Student: The target is a DUF952 domain-containing protein: MALIFHLTYKDAWEAAKPTGEYAAPSLVEEGFIHCSKDIPQLLKVSARLYPGDANLLVLDVDLDKLNSPIKEEPSRSGEIYPHIYGMLNADAVVRERVLKVDADGQHFLEV

The starting antibody Fv, with its heavy chain (HC) and light chain (LC) each numbered sequentially, is: VH: QVQLQESGPGLVAPSQSLSITCTVSGFDFTRHDFNWVRQPPGKGLEWLGMIEVDGYTDYNSALKSRLSISKDNSKSQVFLKMNSLHTDDTARYYCARQAMTYLLYWGQGTTVTVSS VL: DIVLTQSPASLSASVGETVTITCRASGNINNVLAWYQQKQGKSPQLLVYYADKLKDGVPSRFSGSGSGTQYSLKINSLQPDDFGSYYCQHDDGSSITFGGGTKLEIK

Structure prediction before any mutation:
């Protein structure tokens, strides 16, 4: 089962979930939803863009259930990130995890 | 809706300093990188520098000794300062929000004329 | 230190024609290339990112292509609104570089 990971706010996901599909703000602004290939890549993003933020949720997205196409595209550093070009159908999300903050302000996921 | 708006002095004398403010609205200012780009009359685009989410800055190497970019998260503003102006610094100055490797949203720009 | 060489510097064409603008990079940029349109008196607007991806709302008569060091912007069936200047752009992780621009004028 091939997974990619999306970082979102809990309230944004809870608002979208009953509609059956989710659109991150980037879908409207940039044309795609930002994802990460694995948890280490996601934690780099969370540390850079959301330092110390305790309101984050990690969505595990099953590529076999996803309706929209994936494209793998480079960041400024050259690191490749998966992008969802379209709406994220809610039934492709197979796990939701709270992204925790430790005493030093670092993000982590419980095992 | 996303908006970036530059505000600058219009006319500045040679050897003085230039300060331009980019005021941003319509998105979370604290989660984006911002760039400054200028365009002399009738000429092409020249990148000046950028400021990242964490405050890290990069500058055009040819201009770096005269440039300073800063921001104020509480006001959603990005600032450009350029010292030791000469007439070749006459240009339209733009701020732009970066997405990945490209400049997704641009301000309308503000014209600065350097003349005695 | 990537240098972008854009050609031609200026181009005259008629409505309905197809034109191609090129951007050559001094080294391999791995499709990290954007194209901007700037109409007279306006700010630049993003057309293409990652060499061949159209920004939402850009007409499908625009297309980007290329790889390695050679990139092109093609405009099929020119419309009056397409006249203006075009710039390619690369980000190498520490600086942004623009091509010299191509001015597209009505013949």
């Amino acid at each position: 089962m091939a997974l990619i990971f999306h970082l979102t706010y809990k309230d944004a996901w809870e608002a979208a979930k009953p509609t059956g599909e989710y659109a991150a703000p980037s879908l409207v602004e940039e044309g795609f939803i930002h994802c990460s290939k694995d948890i280490p890549q996601l934690l780099k993003v969370s540390a850079r863009l959301y330092p110390g933020d305790a309101n984050l949720l990690v969505l595990d997205v099953d590529l076999d259930k996803l309706n929209s196409p994936i494209k793998e595209e480079p960041s400024r550093s050259g690191e490749i990130y998966p992008h969802i070009y379209g709406m994220l159908n809610a039934d492709a999300v197979v796990r939701e995890r709270v992204l925790k903050v430790d005493a030093d302000g670092q993000h982590f996921l419980e095992v | 809706q996303v908006q970036l708006q530059e505000s600058g002095p219009g006319l500045v004398a040679p050897s003085q300093s230039l300060s331009i403010t980019c005021t941003v609205s319509g998105f979370d200012f604290t989660r984006h990188d911002f760039n400054w780009v200028r365009q002399p009359p009738g000429k092409g685009l020249e990148w000046l520098g950028m400021i990242e989410v964490d405050g890290y800055t990069d500058y055009n190497s040819a201009l770096k000794s005269r440039l300073s970019i800063s921001k104020d998260n509480s006001k959603s503003q990005v600032f450009l300062k350029m010292n030791s102006l000469h007439t070749d610094d006459t240009a339209r100055y733009y701020c732009a929000r970066q997405a990945m490797t490209y400049l997704l949203y641009w301000g309308q720009g503000t014209t600065v004329t350097v003349s005695s | 230190d990537i240098v972008l060489t854009q050609s031609p510097a200026s181009l005259s064409a008629s409505v309905g024609e197809t034109v191609t603008i090129t951007c050559r990079a001094s080294g391999n940029i791995n499709n990290v290339l954007a194209w901007y349109q700037q109409k007279q008196g306006k700010s630049p607007q993003l057309l293409v990112y990652y060499a061949d991806k159209l920004k939402d709302g850009v007409p499908s008569r625009f297309s980007g292509s290329g790889s390695g060091t050679q990139y092109s912007l093609k405009i099929n069936s020119l419309q009056p609104d397409d006249f203006g200047s075009y710039y390619c752009q690369h980000d190498d992780g520490s600086s942004i570089t623009f091509g010299g621009g191509t001015k597209l004028e009505i013949k």

Tutor: All the structures and changes in binding here come from prediction, not measurement.

Student: The first candidate is HC Q98W/T101F with LC D92E. How does it compare with the start, our reference?

Tutor: All three original residues graze the target's R76, and HC T101 also brushes P74 and S75. The candidate scores far below the reference. It cannot be placed reliably on the target; the larger side chains may crowd R76, but no single mutation can be blamed.

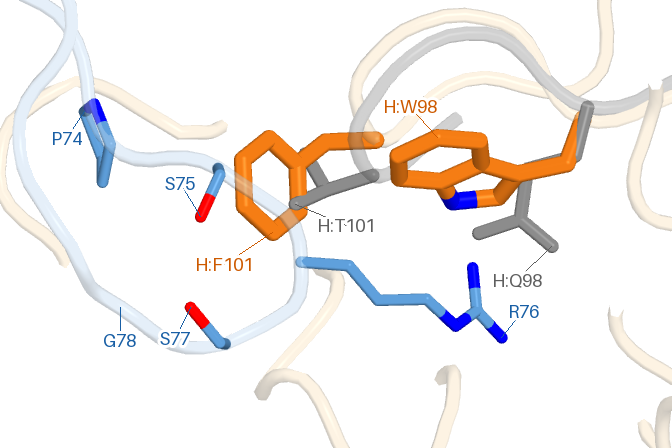
HC Q98W/T101F near target P74, S75 and R76, with old side chains gray, new ones orange and target residues blue. In every panel, a dashed line is a polar contact in that particular model; the description keeps to bonds found in a majority of the models.

Student: What about LC Y50S?

Tutor: This CDR-L2 tyrosine lies against target E73 and P74 and hydrogen-bonds to the P74 backbone. Serine is computed to be strongly unfavorable. The binding mode becomes uncertain, probably because serine has neither the ring's surface nor its reach.

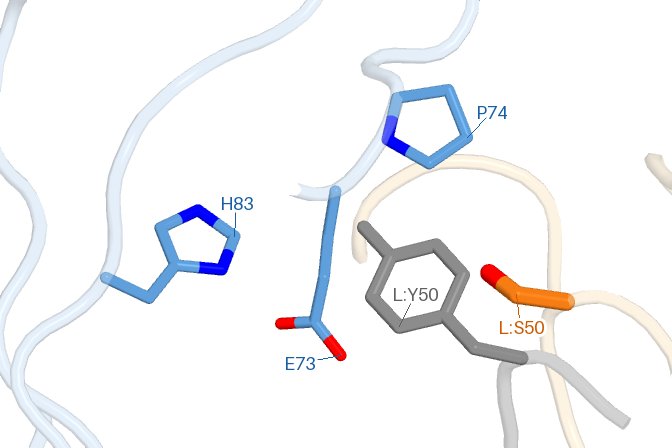
LC Y50S with target E73, P74 and H83.

Student: And HC E52D?

Tutor: E52, in CDR-H2, forms salt bridges with target R48 and R76. Aspartate scores far below it, with no dependable placement. The charge is unchanged, so the likely problem is a side chain one carbon shorter.

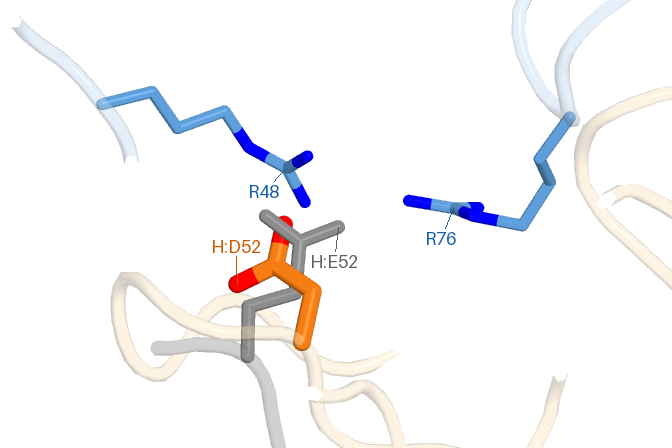
HC E52D with target R48 and R76.

Student: How does HC R97G with LC V32F/D56R fare?

Tutor: HC R97 pairs with the target's E29, LC V32 rests on P74, and LC D56 skims L27. Together the mutations are computed to be very unfavorable, and the complex is poorly defined. Losing the salt bridge or crowding P74 could each contribute.

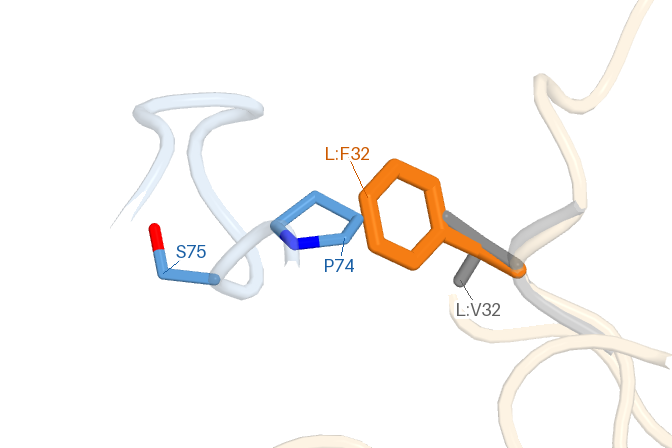
LC V32F, laid onto the earlier design's pose, beside target P74 and S75.

Student: What happens with HC T101P?

Tutor: This CDR-H3 threonine only brushes target P74, S75 and R76. The candidate scores far below the reference. Proline still grazes P74 and R76, so contacts explain little; its rigid backbone may distort the loop.

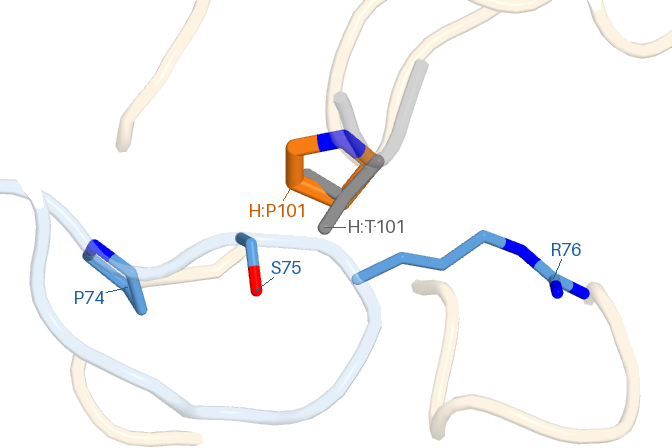
HC T101P beside target P74, S75 and R76.

Student: And HC R31M?

Tutor: R31, in CDR-H1, lies against the target's Y9 and Y50, hydrogen-bonds to Y9 and the L49 backbone, and forms a salt bridge with D53. Methionine comes out as highly unfavorable in the calculation. No trustworthy arrangement emerges, plausibly because it lacks arginine's charge and hydrogen-bond donors.

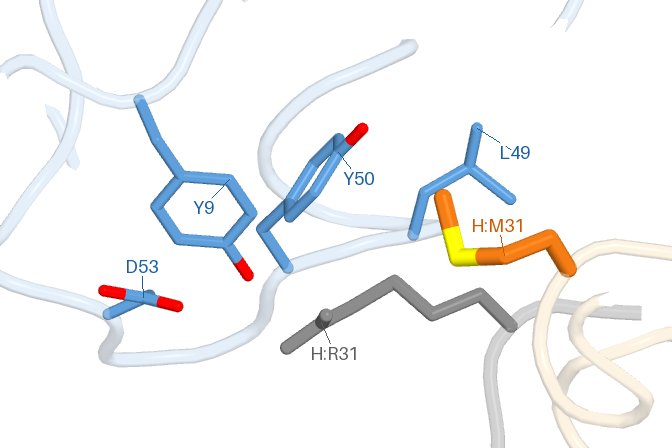
HC R31M among target Y9, L49, Y50 and D53.

Student: What of HC V53F with LC S94A/S95E?

Tutor: HC V53 lightly touches target R48 and L49, and both LC serines graze R76. This combination scores far below the reference and has no clear position on the target. Phenylalanine may be too bulky, though the LC mutations could matter as much.

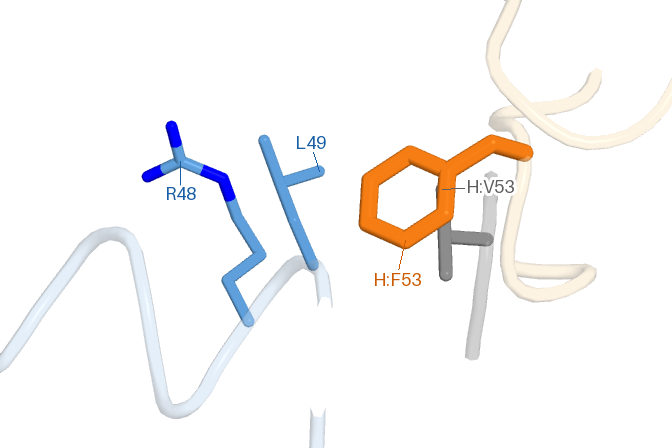
HC V53F beside target R48 and L49.

Student: How about LC Y50G?

Tutor: This is the tyrosine covering target E73 and P74 again. Glycine is computed to be strongly unfavorable. As with serine, the docking is uncertain, which suggests this site needs a substantial side chain.

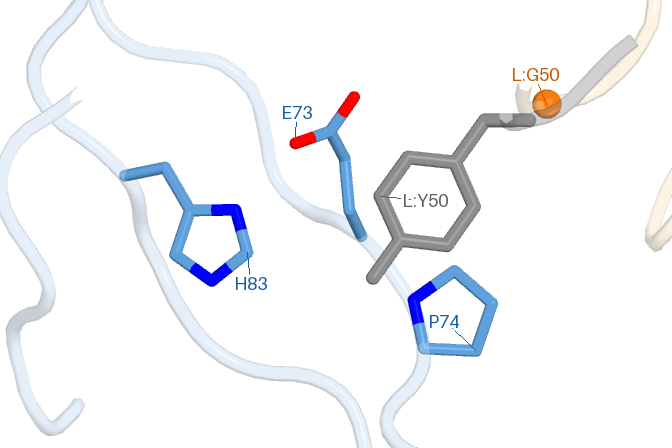
LC Y50G with target E73, P74 and H83.

Student: What does HC A99S do?

Tutor: A99, in CDR-H3, sits against target E30. Serine scores above it, and this candidate becomes the reference. It hydrogen-bonds to E30, likely giving the carboxylate a partner for little added bulk. Nearby, HC Y105 gains a hydrogen bond to the target's E29 backbone, while HC L104 loses its packing with E29.

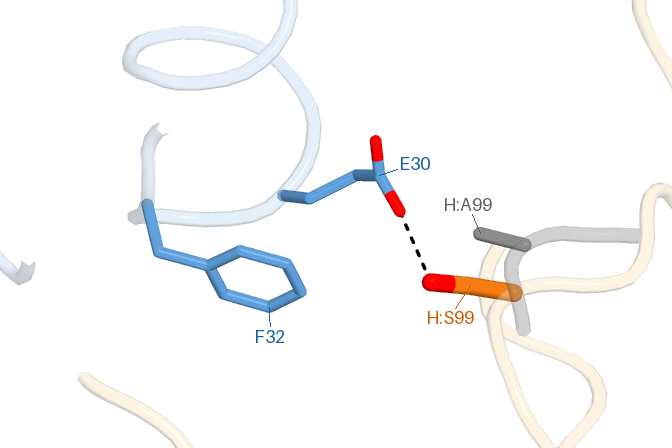
HC A99S beside target E30 and F32.

Student: With S99 carried forward, what about HC V53E?

Tutor: The valine now nestles against target R48 and L49. Glutamate scores far below the reference. It does form a salt bridge with R48, but HC R31 loses packing with target Y9 and L49. Perhaps a charge beside leucine, among the binder's other acids, costs more than the bridge returns.

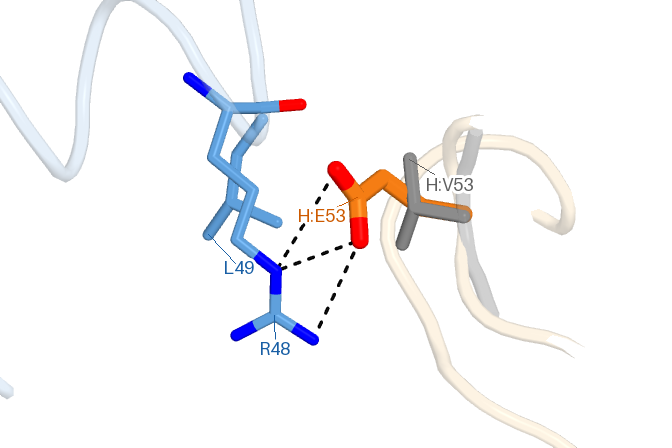
HC V53E beside target R48 and L49.

Student: And HC D54G?

Tutor: D54, in CDR-H2, has no lasting contact with the target. The mutation is computed to be about neutral, so the reference stays. Glycine makes no contact either. HC R31 loses packing with Y9 and L49 here too, so that loss alone probably doesn't explain the V53E result.

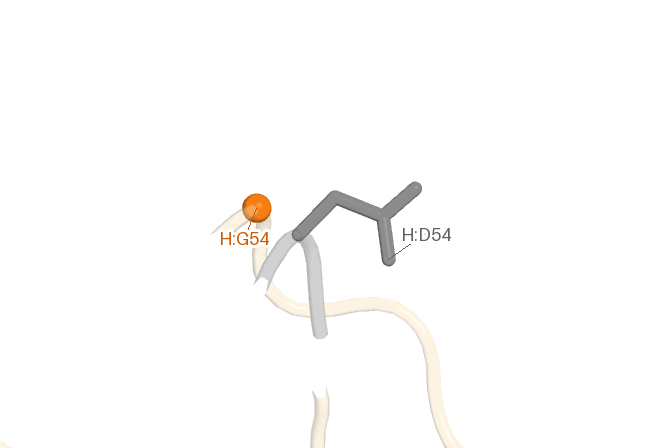
HC D54G, with no target residue close enough to draw.

Student: Next comes HC D28P/Y102W with LC K53S.

Tutor: HC D28 makes no steady contact, HC Y102 grazes target F32, and LC K53 now leans on target E73. The set is computed to be favorable and becomes the reference. W102 presses against F32, S53 hydrogen-bonds to the target's K71, and P28 stays clear. HC D58 also gains a salt bridge with target R76. A larger ring beside F32 and removing a positive charge near K71 may both help, but neither is isolated.

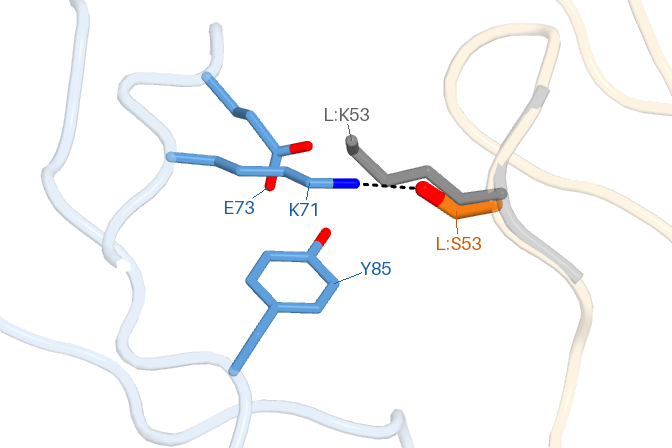
LC K53S, with the old binder laid onto the new pose, near target K71, E73 and Y85.

Student: On that background, how is LC D92S?

Tutor: This CDR-L3 aspartate only skims target R76. The candidate scores level with the reference, which is kept. Serine skims R76 too, so the charge here seems dispensable.

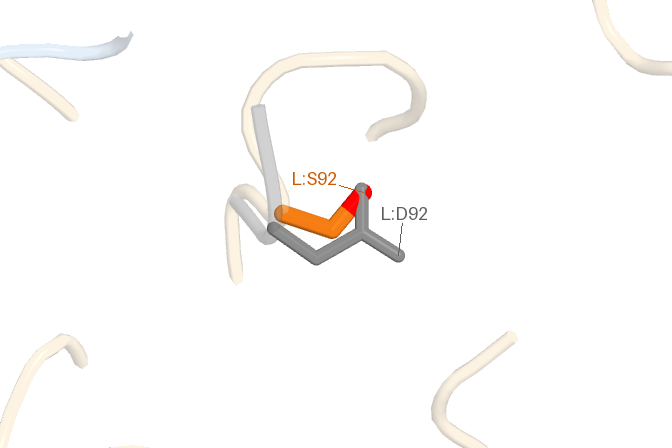
LC D92S, with no target residue near enough to show.

Student: What about HC L104F with LC Y50F/S94N?

Tutor: HC L104 is back against target E29, LC Y50 contacts E73 and P74, and LC S94 grazes R76. The candidate scores below the reference. F104 shifts to E30 and N94 makes a backbone hydrogen bond to R76. F50 keeps the packing but loses the hydrogen bond to P74, and HC W102 leaves target F32. The milder drop than with Y50S or Y50G hints that the ring matters, though the hydroxyl's share is unresolved.

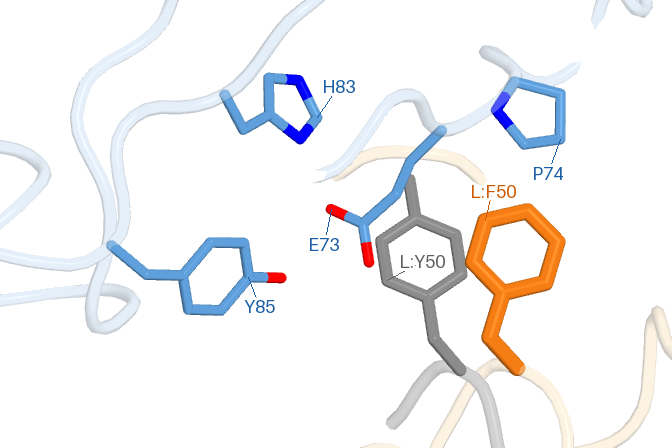
LC Y50F with target E73, P74, H83 and Y85.

Student: And HC D54G on the current reference?

Tutor: D54 still has no steady partner. Again the computed effect is negligible, and the mutation is not kept. Glycine adds no contact, consistent with a position outside the interface.

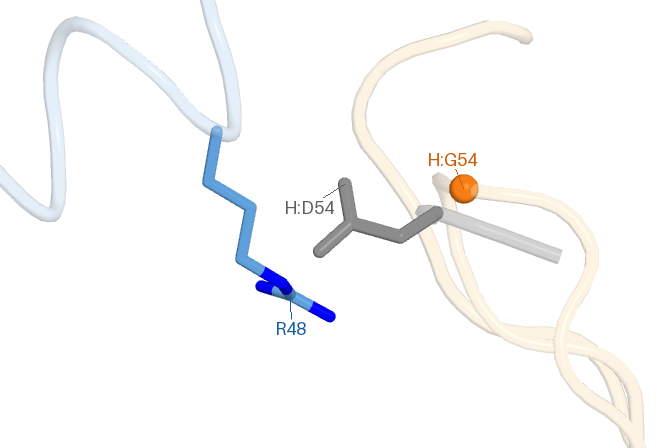
HC D54G with target R48.

Student: How does HC R31K/M100P with LC S53N do?

Tutor: HC R31 hydrogen-bonds to the target's Y9 and lies against Y9 and Y50. HC M100 contacts target H34, S75 and H83, and LC S53 bonds to K71. The candidate scores about even, leaving the reference in place. K31 keeps the Y9 hydrogen bond and Y50 contact, while P100 retains only H34. N53 hydrogen-bonds to K71 and E73 and touches Y85, so gains may offset losses.

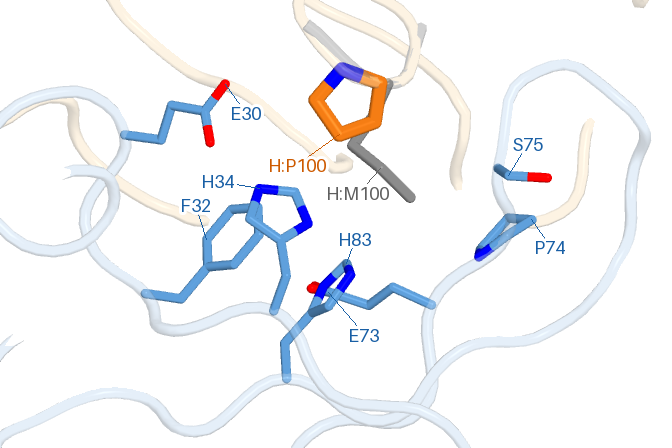
HC M100P near target F32, H34, S75 and H83.

Student: What about HC Y105I with LC K55Y/D91E?

Tutor: HC Y105 rests on target E29, which LC K55 grazes, and LC D91 both lies against R76 and pairs with its charge. These mutations are computed to be very unfavorable. I105 loses contact, although Y55 bonds to the E29 backbone and touches E30. E91 keeps the salt bridge without the packing, and HC D58 loses its bridge to R76 as HC D33 gains one. Disturbing the fit around E29 or R76 may be responsible.

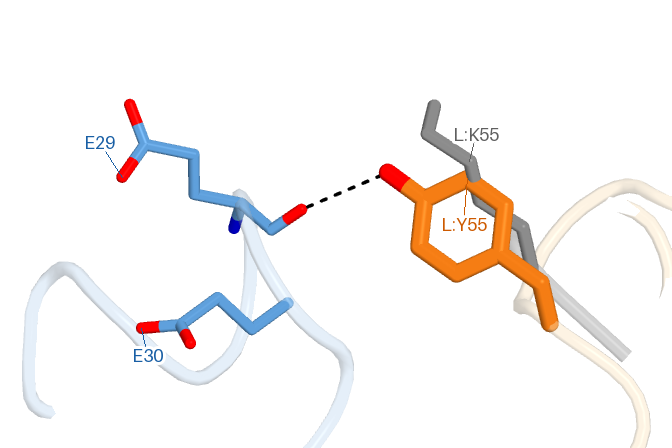
LC K55Y beside target E29 and E30.

Student: And HC W102V/Y105F with LC D92R?

Tutor: HC W102 lies against target F32, HC Y105 against E29, and LC D92 skims R76. The result scores below the reference. V102 loses contact, F105 stays on E29, and R92 still only grazes R76, while HC D58 loses its bridge there. Uncovering F32 or putting a positive charge near R76 could explain it.

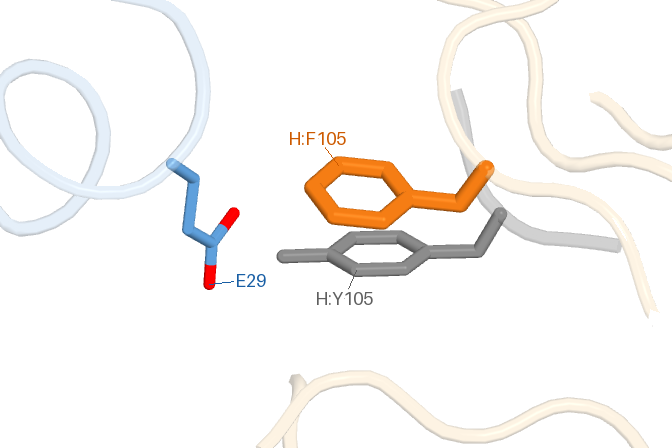
HC Y105F beside target E29.

Student: Which design comes out best overall?

Tutor: The one carrying HC D28P/A99S/Y102W and LC K53S, which scores far above the start and has a confidently predicted interface: VH: QVQLQESGPGLVAPSQSLSITCTVSGFPFTRHDFNWVRQPPGKGLEWLGMIEVDGYTDYNSALKSRLSISKDNSKSQVFLKMNSLHTDDTARYYCARQSMTWLLYWGQGTTVTVSS VL: DIVLTQSPASLSASVGETVTITCRASGNINNVLAWYQQKQGKSPQLLVYYADSLKDGVPSRFSGSGSGTQYSLKINSLQPDDFGSYYCQHDDGSSITFGGGTKLEIK

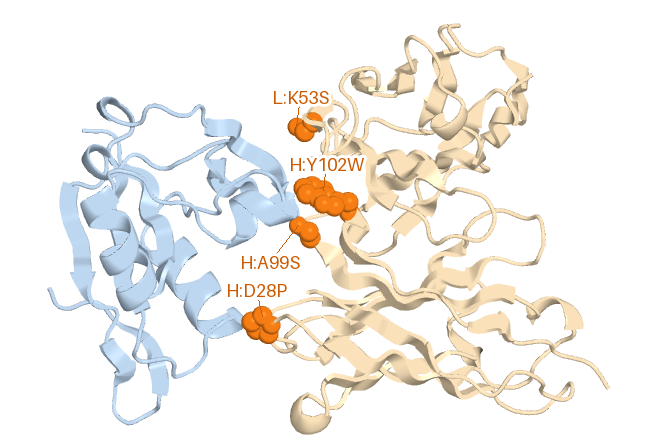
The final complex, with the target pale blue, the binder pale orange and side chains that differ from the start as orange spheres.

Student: So what does this target want from a binder?

Tutor: The predictions favor acids around its arginines: HC D33 at R48, and HC E52, HC D58 and LC D91 at R76. Its E29 and E30 suit HC R97 and a small hydrogen-bond donor at HC 99, with HC L104 and Y105 against E29.

They also favor the LC Y50 ring over target E73 and P74, a long positive side chain at HC 31 by Y9, and a compact nonpolar HC V53 by R48 and L49. HC M100 covers target H34, S75 and H83. Tryptophan at HC 102 beside F32 and a neutral polar LC 53 beside K71 look useful, though they are supported only in combination.

HC 54 and LC 92 tolerate the small replacements tried. Avoid shrinking LC Y50, shortening HC E52, putting methionine at HC 31, glutamate at HC 53 or proline at HC 101: each alone is predicted to weaken binding sharply.